Side-chain swaps in a nanobody designed against high-potential iron-sulfur protein

The target was the high-potential iron-sulfur protein from Chromatiaceae.

Target sequence: VPANAVTESDPAAVALKYHRDAASSERVAAARPGLPPEEQHCENCQFMNPDSAAADWKGCQLFPGKLINLSGWCASWTLRAG

Starting nanobody, numbered sequentially along the chain: QVQLVETGGGLVQPGGSLKLSCAASGSISSFFYMGWYRQAPGKQRELVATMYDYGTIVSEDSVKGRFTISRDNAKNTVYLQMNSLKPEDTAVYYCNALSLEGLPRMYWGQGTQVTVSS

Co-folded model of the target and the binder:
């Protein structure tokens, strides 16, 4: 785990409900459009930046200067357009 | 319609100081974070500092101790006090803000040039 990875206790992570392993009920309740809830992950999120050499840890515009896990999710998940 | 307007850029000698300001206009009452990025010629835009509405600050190591970010939430304004400026700080500085009111939306200013040259 990179030293600058978002921790789930980080106030920003709490506010956005970011989890490396988010519960299906949270994804269903958020009702984000574009993909079935179980397919929604940071890997296919508009806010993910593929700007790190680490395979599973990339930048995220919602967490400036930190990394999120590509298998994670948050309540602001937004389908990446193209 | 949110617009971010930066002021305070300019030309300054090494070791000098500048204070950047960015005011947000429009219908958004608060921003989850406001901050600053910069882009030097031929380089990617990089984070300088950001401040969350709950007070936490994230800043790049190269500016820690020299740059101080602050916010006036009543005016929806973020500031960047830049001290001990170096030629490598030369860049266009962009204000950036994230709103979580409704759908998440990110806003960028037009940028203000900071040039540090002897």
């Amino acid at each position: 785990v990179p030293a600058n990875a978002v921790t789930e206790s980080d106030p920003a992570a709490v506010a956005l409900k970011y989890h490396r392993d988010a519960a299906s009920s949270e994804r269903v309740a958020a009702a984000r459009p574009g993909l079935p809830p179980e397919e929604q992950h940071c890997e296919n999120c508009q806010f993910m930046n593929p700007d790190s050499a680490a395979a599973d840890w990339k930048g995220c515009q919602l967490f400036p200067g930190k990394l999120i896990n590509l298998s994670g999710w948050c309540a602001s998940w937004t389908l990446r357009a193209g | 319609q949110v617009q971010l307007v930066e002021t305070g850029g300019g030309l300054v000698q090494p070791g000098g100081s500048l204070k950047l300001s960015c005011a947000a206009s429009g219908s958004i009452s608060s921003f989850f974070y406001m901050g600053w990025y910069r882009q030097a010629p031929g380089k990617q835009r990089e984070l300088v500092a950001t401040m969350y509405d709950y007070g936490t600050i994230v800043s790049e190591d190269s500016v820690k101790g020299r740059f101080t970010i602050s916010r006036d939430n009543a005016k929806n304004t973020v500031y960047l006090q830049m001290n001990s400026l170096k030629p490598e700080d030369t860049a266009v500085y962009y204000c950036n803000a994230l709103s979580l009111e409704g759908l998440p939306r990110m806003y960028w200013g037009q940028g203000t040039q900071v040039t540090v040259s002897s």

All structures and binding outcomes came from computed predictions, not from measurements.

Trial 1. Judged against the starting design, the Y52→F + Y54→E variant had a far looser predicted hold on the target. Both CDR2 tyrosines had rested on target A12, and Y54 had also touched target P11 and hydrogen-bonded to the A12 backbone. The variant could not be placed reliably. A charge probably suited this nonpolar patch poorly, although the swaps were not separated.

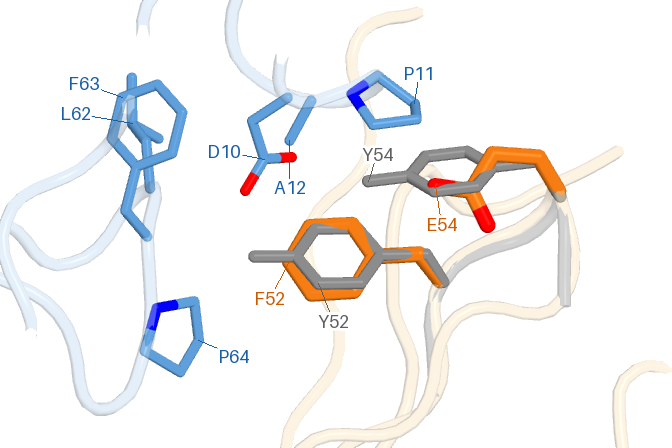
Y52→F + Y54→E laid onto the earlier pose near target P11, A12 and L62, with old side chains gray, new ones orange and target residues blue. Each close-up shows one of several predicted models, with close polar atoms joined by dashes; the text follows the consensus of the predictions, so the two can differ.

Trial 2. With Y33→N in CDR1, predicted binding went down. The tyrosine had covered target L62 and P64 and hydrogen-bonded to the backbone of target Q61. No dependable pose emerged with asparagine, which was probably too short and polar to cover that loop.

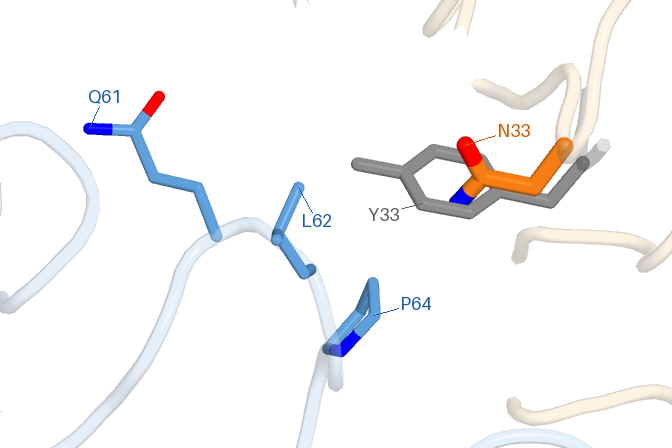
Y33→N beside target Q61, L62 and P64.

Trial 3. The V58→N mutant looked essentially level with the working design in the prediction. This CDR2 valine had only grazed target P64, whereas asparagine hydrogen-bonded to its backbone. The new bond may merely have replaced bonds to water, and the swap was not kept.

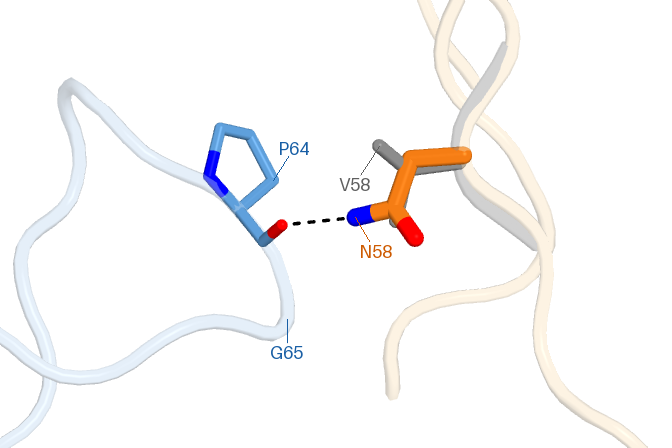
V58→N near target P64 and G65.

Trial 4. For Y54→D + V58→N, the predicted consequence was weaker binding. The ring lying on target P11 and A12 was removed, and the pose became uncertain. Since V58→N alone had been neutral, the small, charged aspartate was the likelier cause.

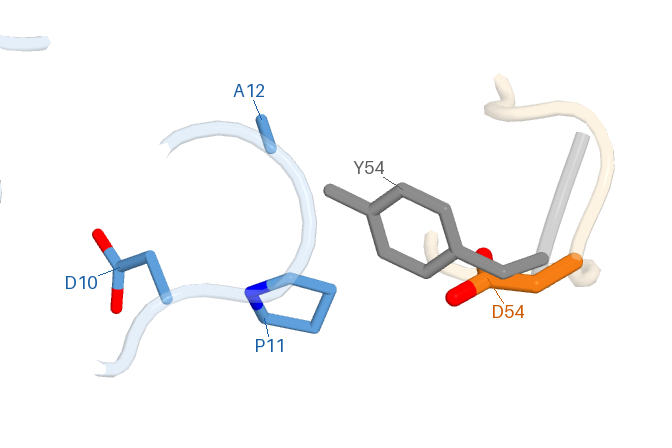
Y54→D with target D10, P11 and A12.

Trial 5. After F32→M + Y54→A, the complex was expected to form less readily. F32 in CDR1 had sat against the helical target residues A12, A15 and L16, next to the patch under binder Y54. No reliable pose remained, suggesting that at least one of the two rings mattered.

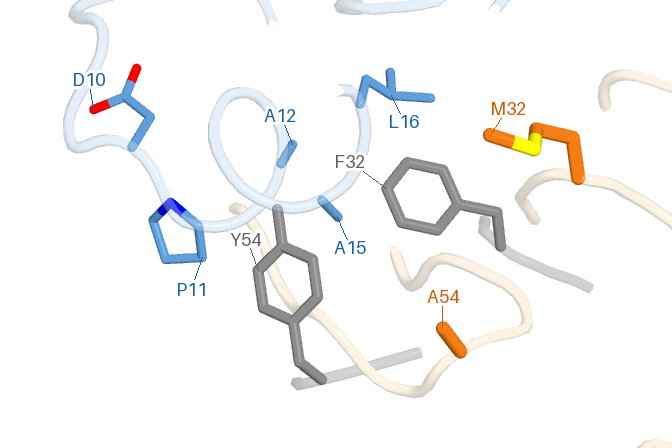
F32→M + Y54→A near target P11, A12, A15 and L16.

Trial 6. The F32→A + L103→N variant was compared with the working design, and its predicted binding was judged far worse. Its placement was unresolved. L103 in CDR3 had only brushed target R32, so removing the phenyl ring from target A12, A15 and L16 seemed the greater loss, though this pair could not establish that.

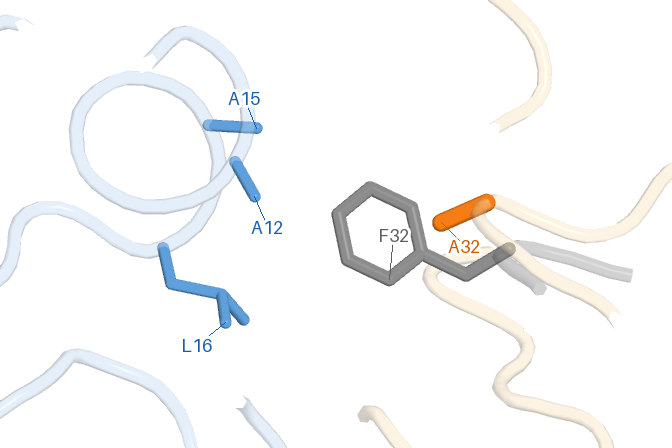
F32→A beside target A12, A15 and L16.

Trial 7. Relative to the working design, Y33→A loosened the predicted hold on the target. Alanine left only a methyl group where tyrosine had spanned target L62 and P64, and no trustworthy pose was found. Together with the asparagine result, this suggested a need for nonpolar bulk.

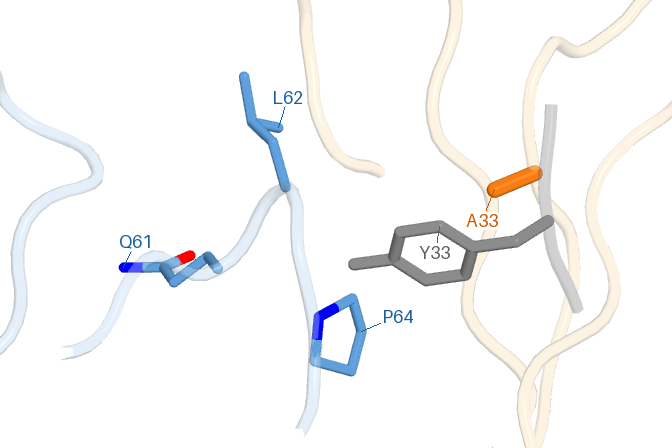
Y33→A with target Q61, L62 and P64.

Trial 8. With F32→Y + Y33→R, computed binding fell sharply. The swaps added a hydroxyl where the binder had met the target helix and a positive charge where it had met target L62 and P64. Either could have been costly to bury, but there was no settled pose to inspect.

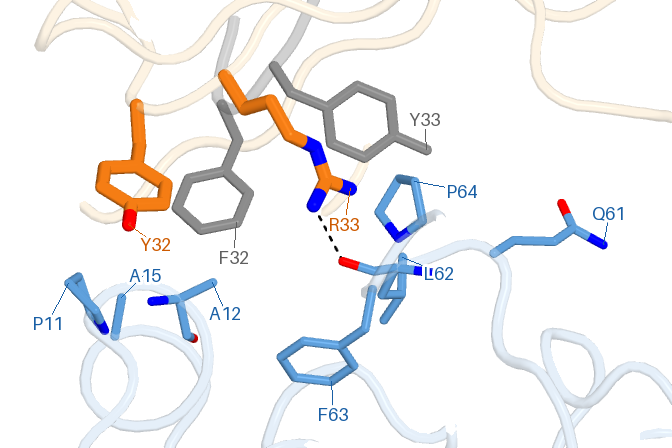
F32→Y + Y33→R near target A12, A15, Q61, L62 and P64.

Trial 9. The M106→A mutant looked like neither a gain nor a loss in predicted binding, and was set aside. The CDR3 methionine had leaned on target Q61, which alanine scarcely reached, and binder Y54 lost its packing against target A12. These contacts apparently contributed little in this setting.

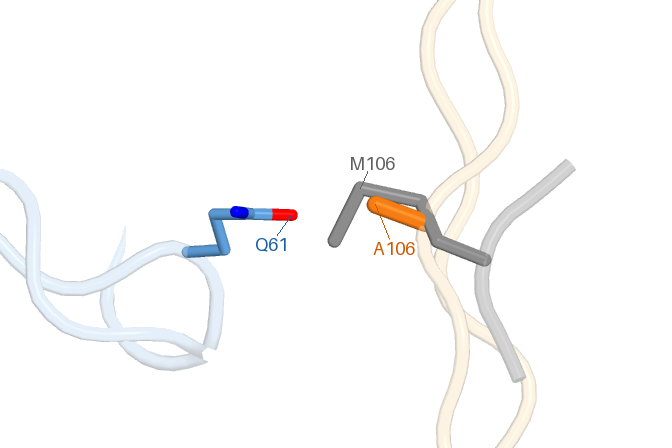
M106→A beside target Q61.

Trial 10. The modelled consequence of Y54→D + L103→G was poorer binding. Binder Y54 had covered target P11 and A12, while the variant had no well-defined position. An acid might have been repelled by nearby target D10, though added loop flexibility from glycine could not be excluded.

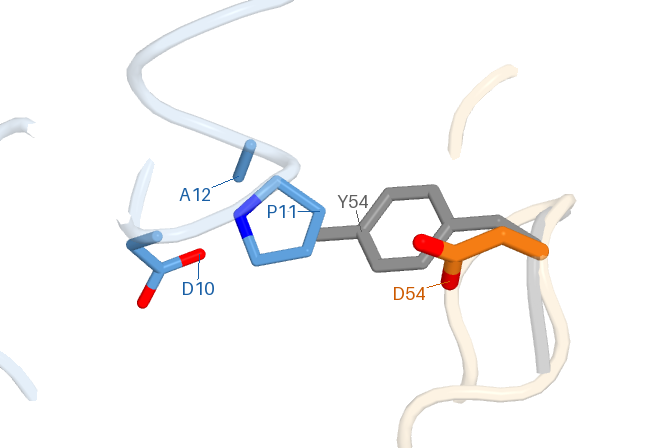
Y54→D laid onto the earlier pose near target D10, P11 and A12.

Trial 11. With L98→D in CDR3, the complex was predicted to form far less readily. Leucine had made a hydrophobic contact with target L62, and the variant yielded no convincing pose. Burying a carboxylate against a leucine would plausibly strip away its water without offering it a partner.

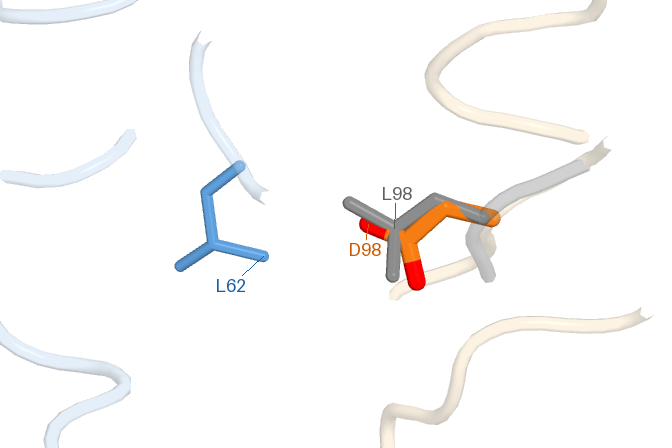
L98→D laid onto the earlier pose beside target L62.

Trial 12. When L103→T was assessed against the working design, its predicted binding was judged equivalent. Leucine's glancing contact with target R32 gave way to no persistent contact, suggesting that it was dispensable. The starting sequence remained the working design.

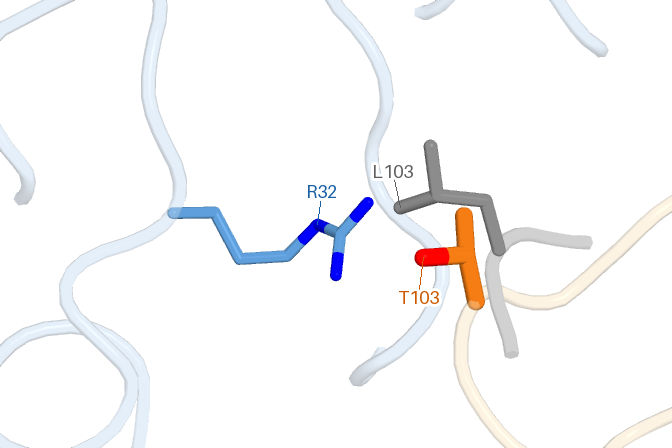
L103→T near target R32.

Trial 13. Judged against the working design, the Y54→F variant had a firmer predicted hold. Phenylalanine gave up the hydrogen bond to the target A12 backbone but stayed on target P11 and A12 and also reached A15. Binder Y52 gained a hydrogen bond to the backbone of target L62. Losing the hydroxyl may have let the ring settle better on the helix, and the swap was carried forward.

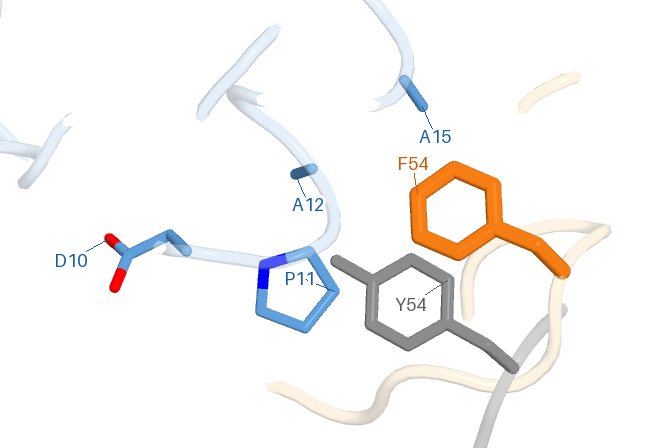
Y54→F with target D10, P11, A12 and A15.

Trial 14. With L98→F, predicted binding went up. Leucine had lain against target L62 alone, whereas phenylalanine also reached target F47 and Q61, and binder Y33 gained packing against target Q61. The larger nonpolar side chain probably filled this space better. It joined F54 in the working design.

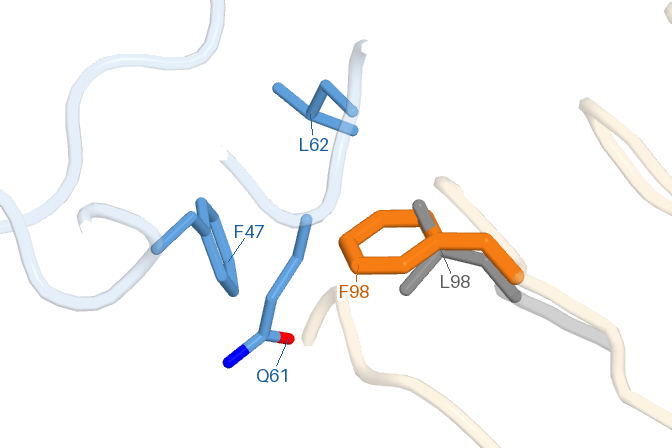
L98→F beside target F47, Q61 and L62.

Trial 15. The L100→R + M106→W mutant looked like a large step backward in predicted binding. In CDR3, L100 had lightly touched target L16, L62 and S76, and M106 had rested on target Q61. The variant could not be positioned with confidence. A charge near two target leucines was one possible liability.

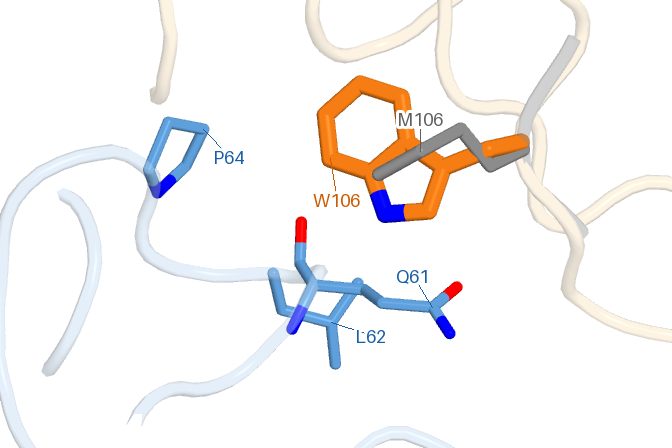
M106→W laid onto the earlier pose near target Q61, L62 and P64.

Trial 16. For M106→W alone, the computed consequence was weaker binding. Tryptophan lay against target Q61 just as methionine had, so the contacts did not explain the loss. The decline was smaller than in trial 15, implying that L100→R had done additional harm there.

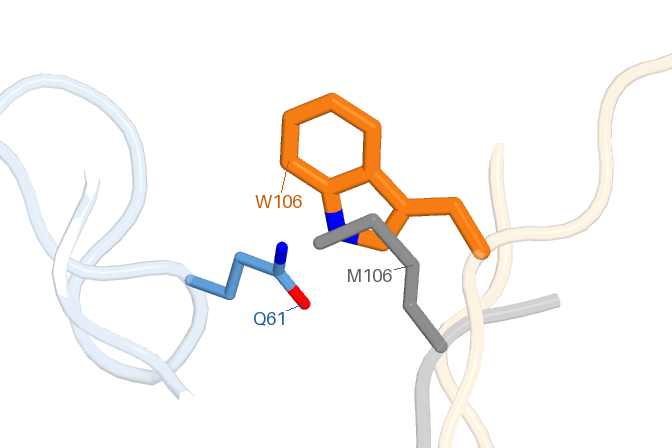
M106→W beside target Q61.

Trial 17. After Y33→M + M106→W, the complex was expected to form more readily. M33 still covered target L62 and P64 but relinquished target Q61. W106 now hydrogen-bonded to that glutamine and nestled against target F47, Q61 and L62. Binder F32 gained contact with target A12, and binder P104 traded target F47 for R32 and S76, while binder T50 and F98 lost target P64 and Q61, respectively. Because tryptophan alone had been unfavorable, the slimmer, flexible methionine may have made room for it. Both swaps were kept.

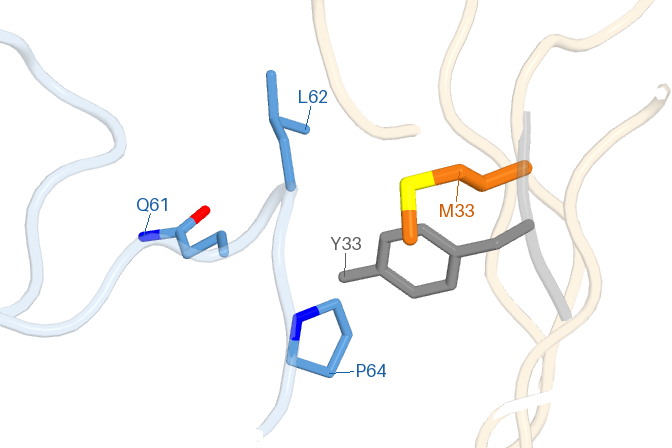
Y33→M with target Q61, L62 and P64.

Trial 18. Compared with the updated working design, F32→Y + P104→E was judged far worse in predicted binding. Tyrosine met target L16 and L62 but left A12 and A15. Glutamate made no lasting contact where proline had touched target R32 and S76, and binder W106 lost target F47. Either swap could have been responsible.

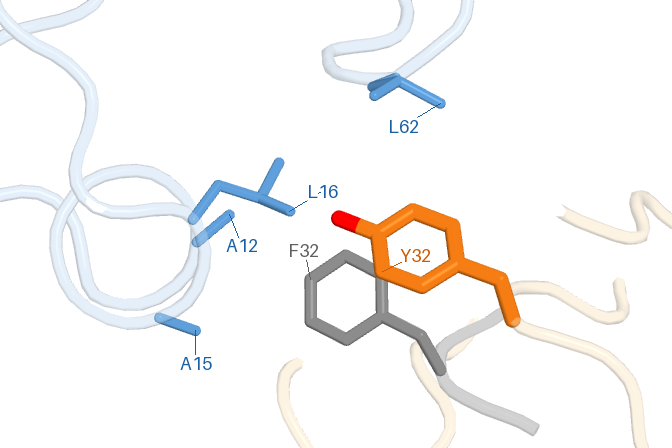
F32→Y near target A12, A15, L16 and L62.

Trial 19. With S99→D in CDR3, predicted binding stayed about the same. Neither residue contacted the target consistently, which probably explained why a charge was tolerated here. The swap was not adopted.

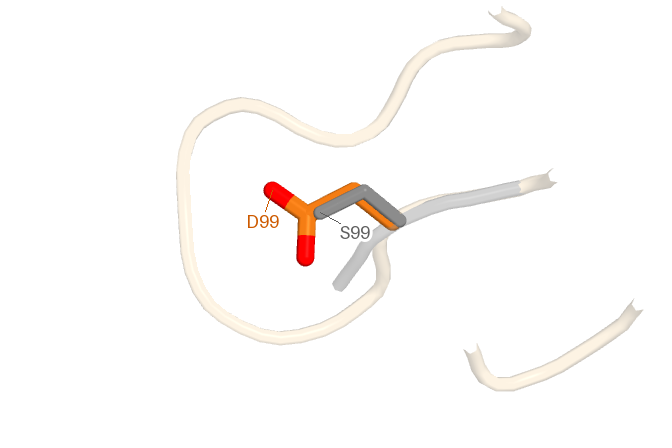
S99→D, with no target residue close enough to be drawn.

The best design came from trial 17 and carried Y33→M + Y54→F + L98→F + M106→W. Its interface was modelled with confidence, and its predicted binding was far better than that of the start.

Final sequence: QVQLVETGGGLVQPGGSLKLSCAASGSISSFFMMGWYRQAPGKQRELVATMYDFGTIVSEDSVKGRFTISRDNAKNTVYLQMNSLKPEDTAVYYCNAFSLEGLPRWYWGQGTQVTVSS

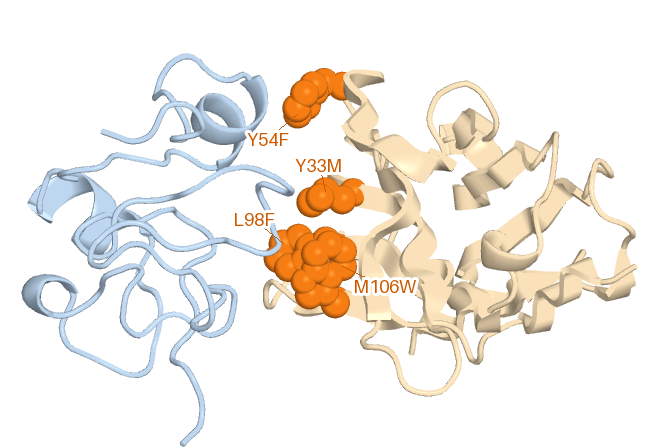
The final complex, with the target pale blue, the binder pale orange and side chains that differ from the start as orange spheres.

Overall, the predictions favored nonpolar coverage of two target surfaces. On the helical patch of target P11, A12, A15 and L16, they favored phenylalanine at binder positions 32 and 54, with Y52 bridging target A12 and the backbone of target L62. On the target loops, they favored binder F98 against target F47, L62 and S76, and a sizable hydrophobic residue at binder position 33 against target L62 and P64. Tryptophan at binder position 106, hydrogen-bonded to target Q61, was favored only alongside M33. Binder P104 lay on target R32 and S76, and binder L47 and V58 flanked target P64.

The predictions disfavored small side chains at binder position 33 and an acid at 98. Variants with charges at 33, 52's neighbor 54, 100 or 104, or with F32 replaced, also fared poorly, though always in paired swaps. The single swaps at 58, 99 and 103 mattered little, and a new hydrogen bond alone did not ensure stronger predicted binding.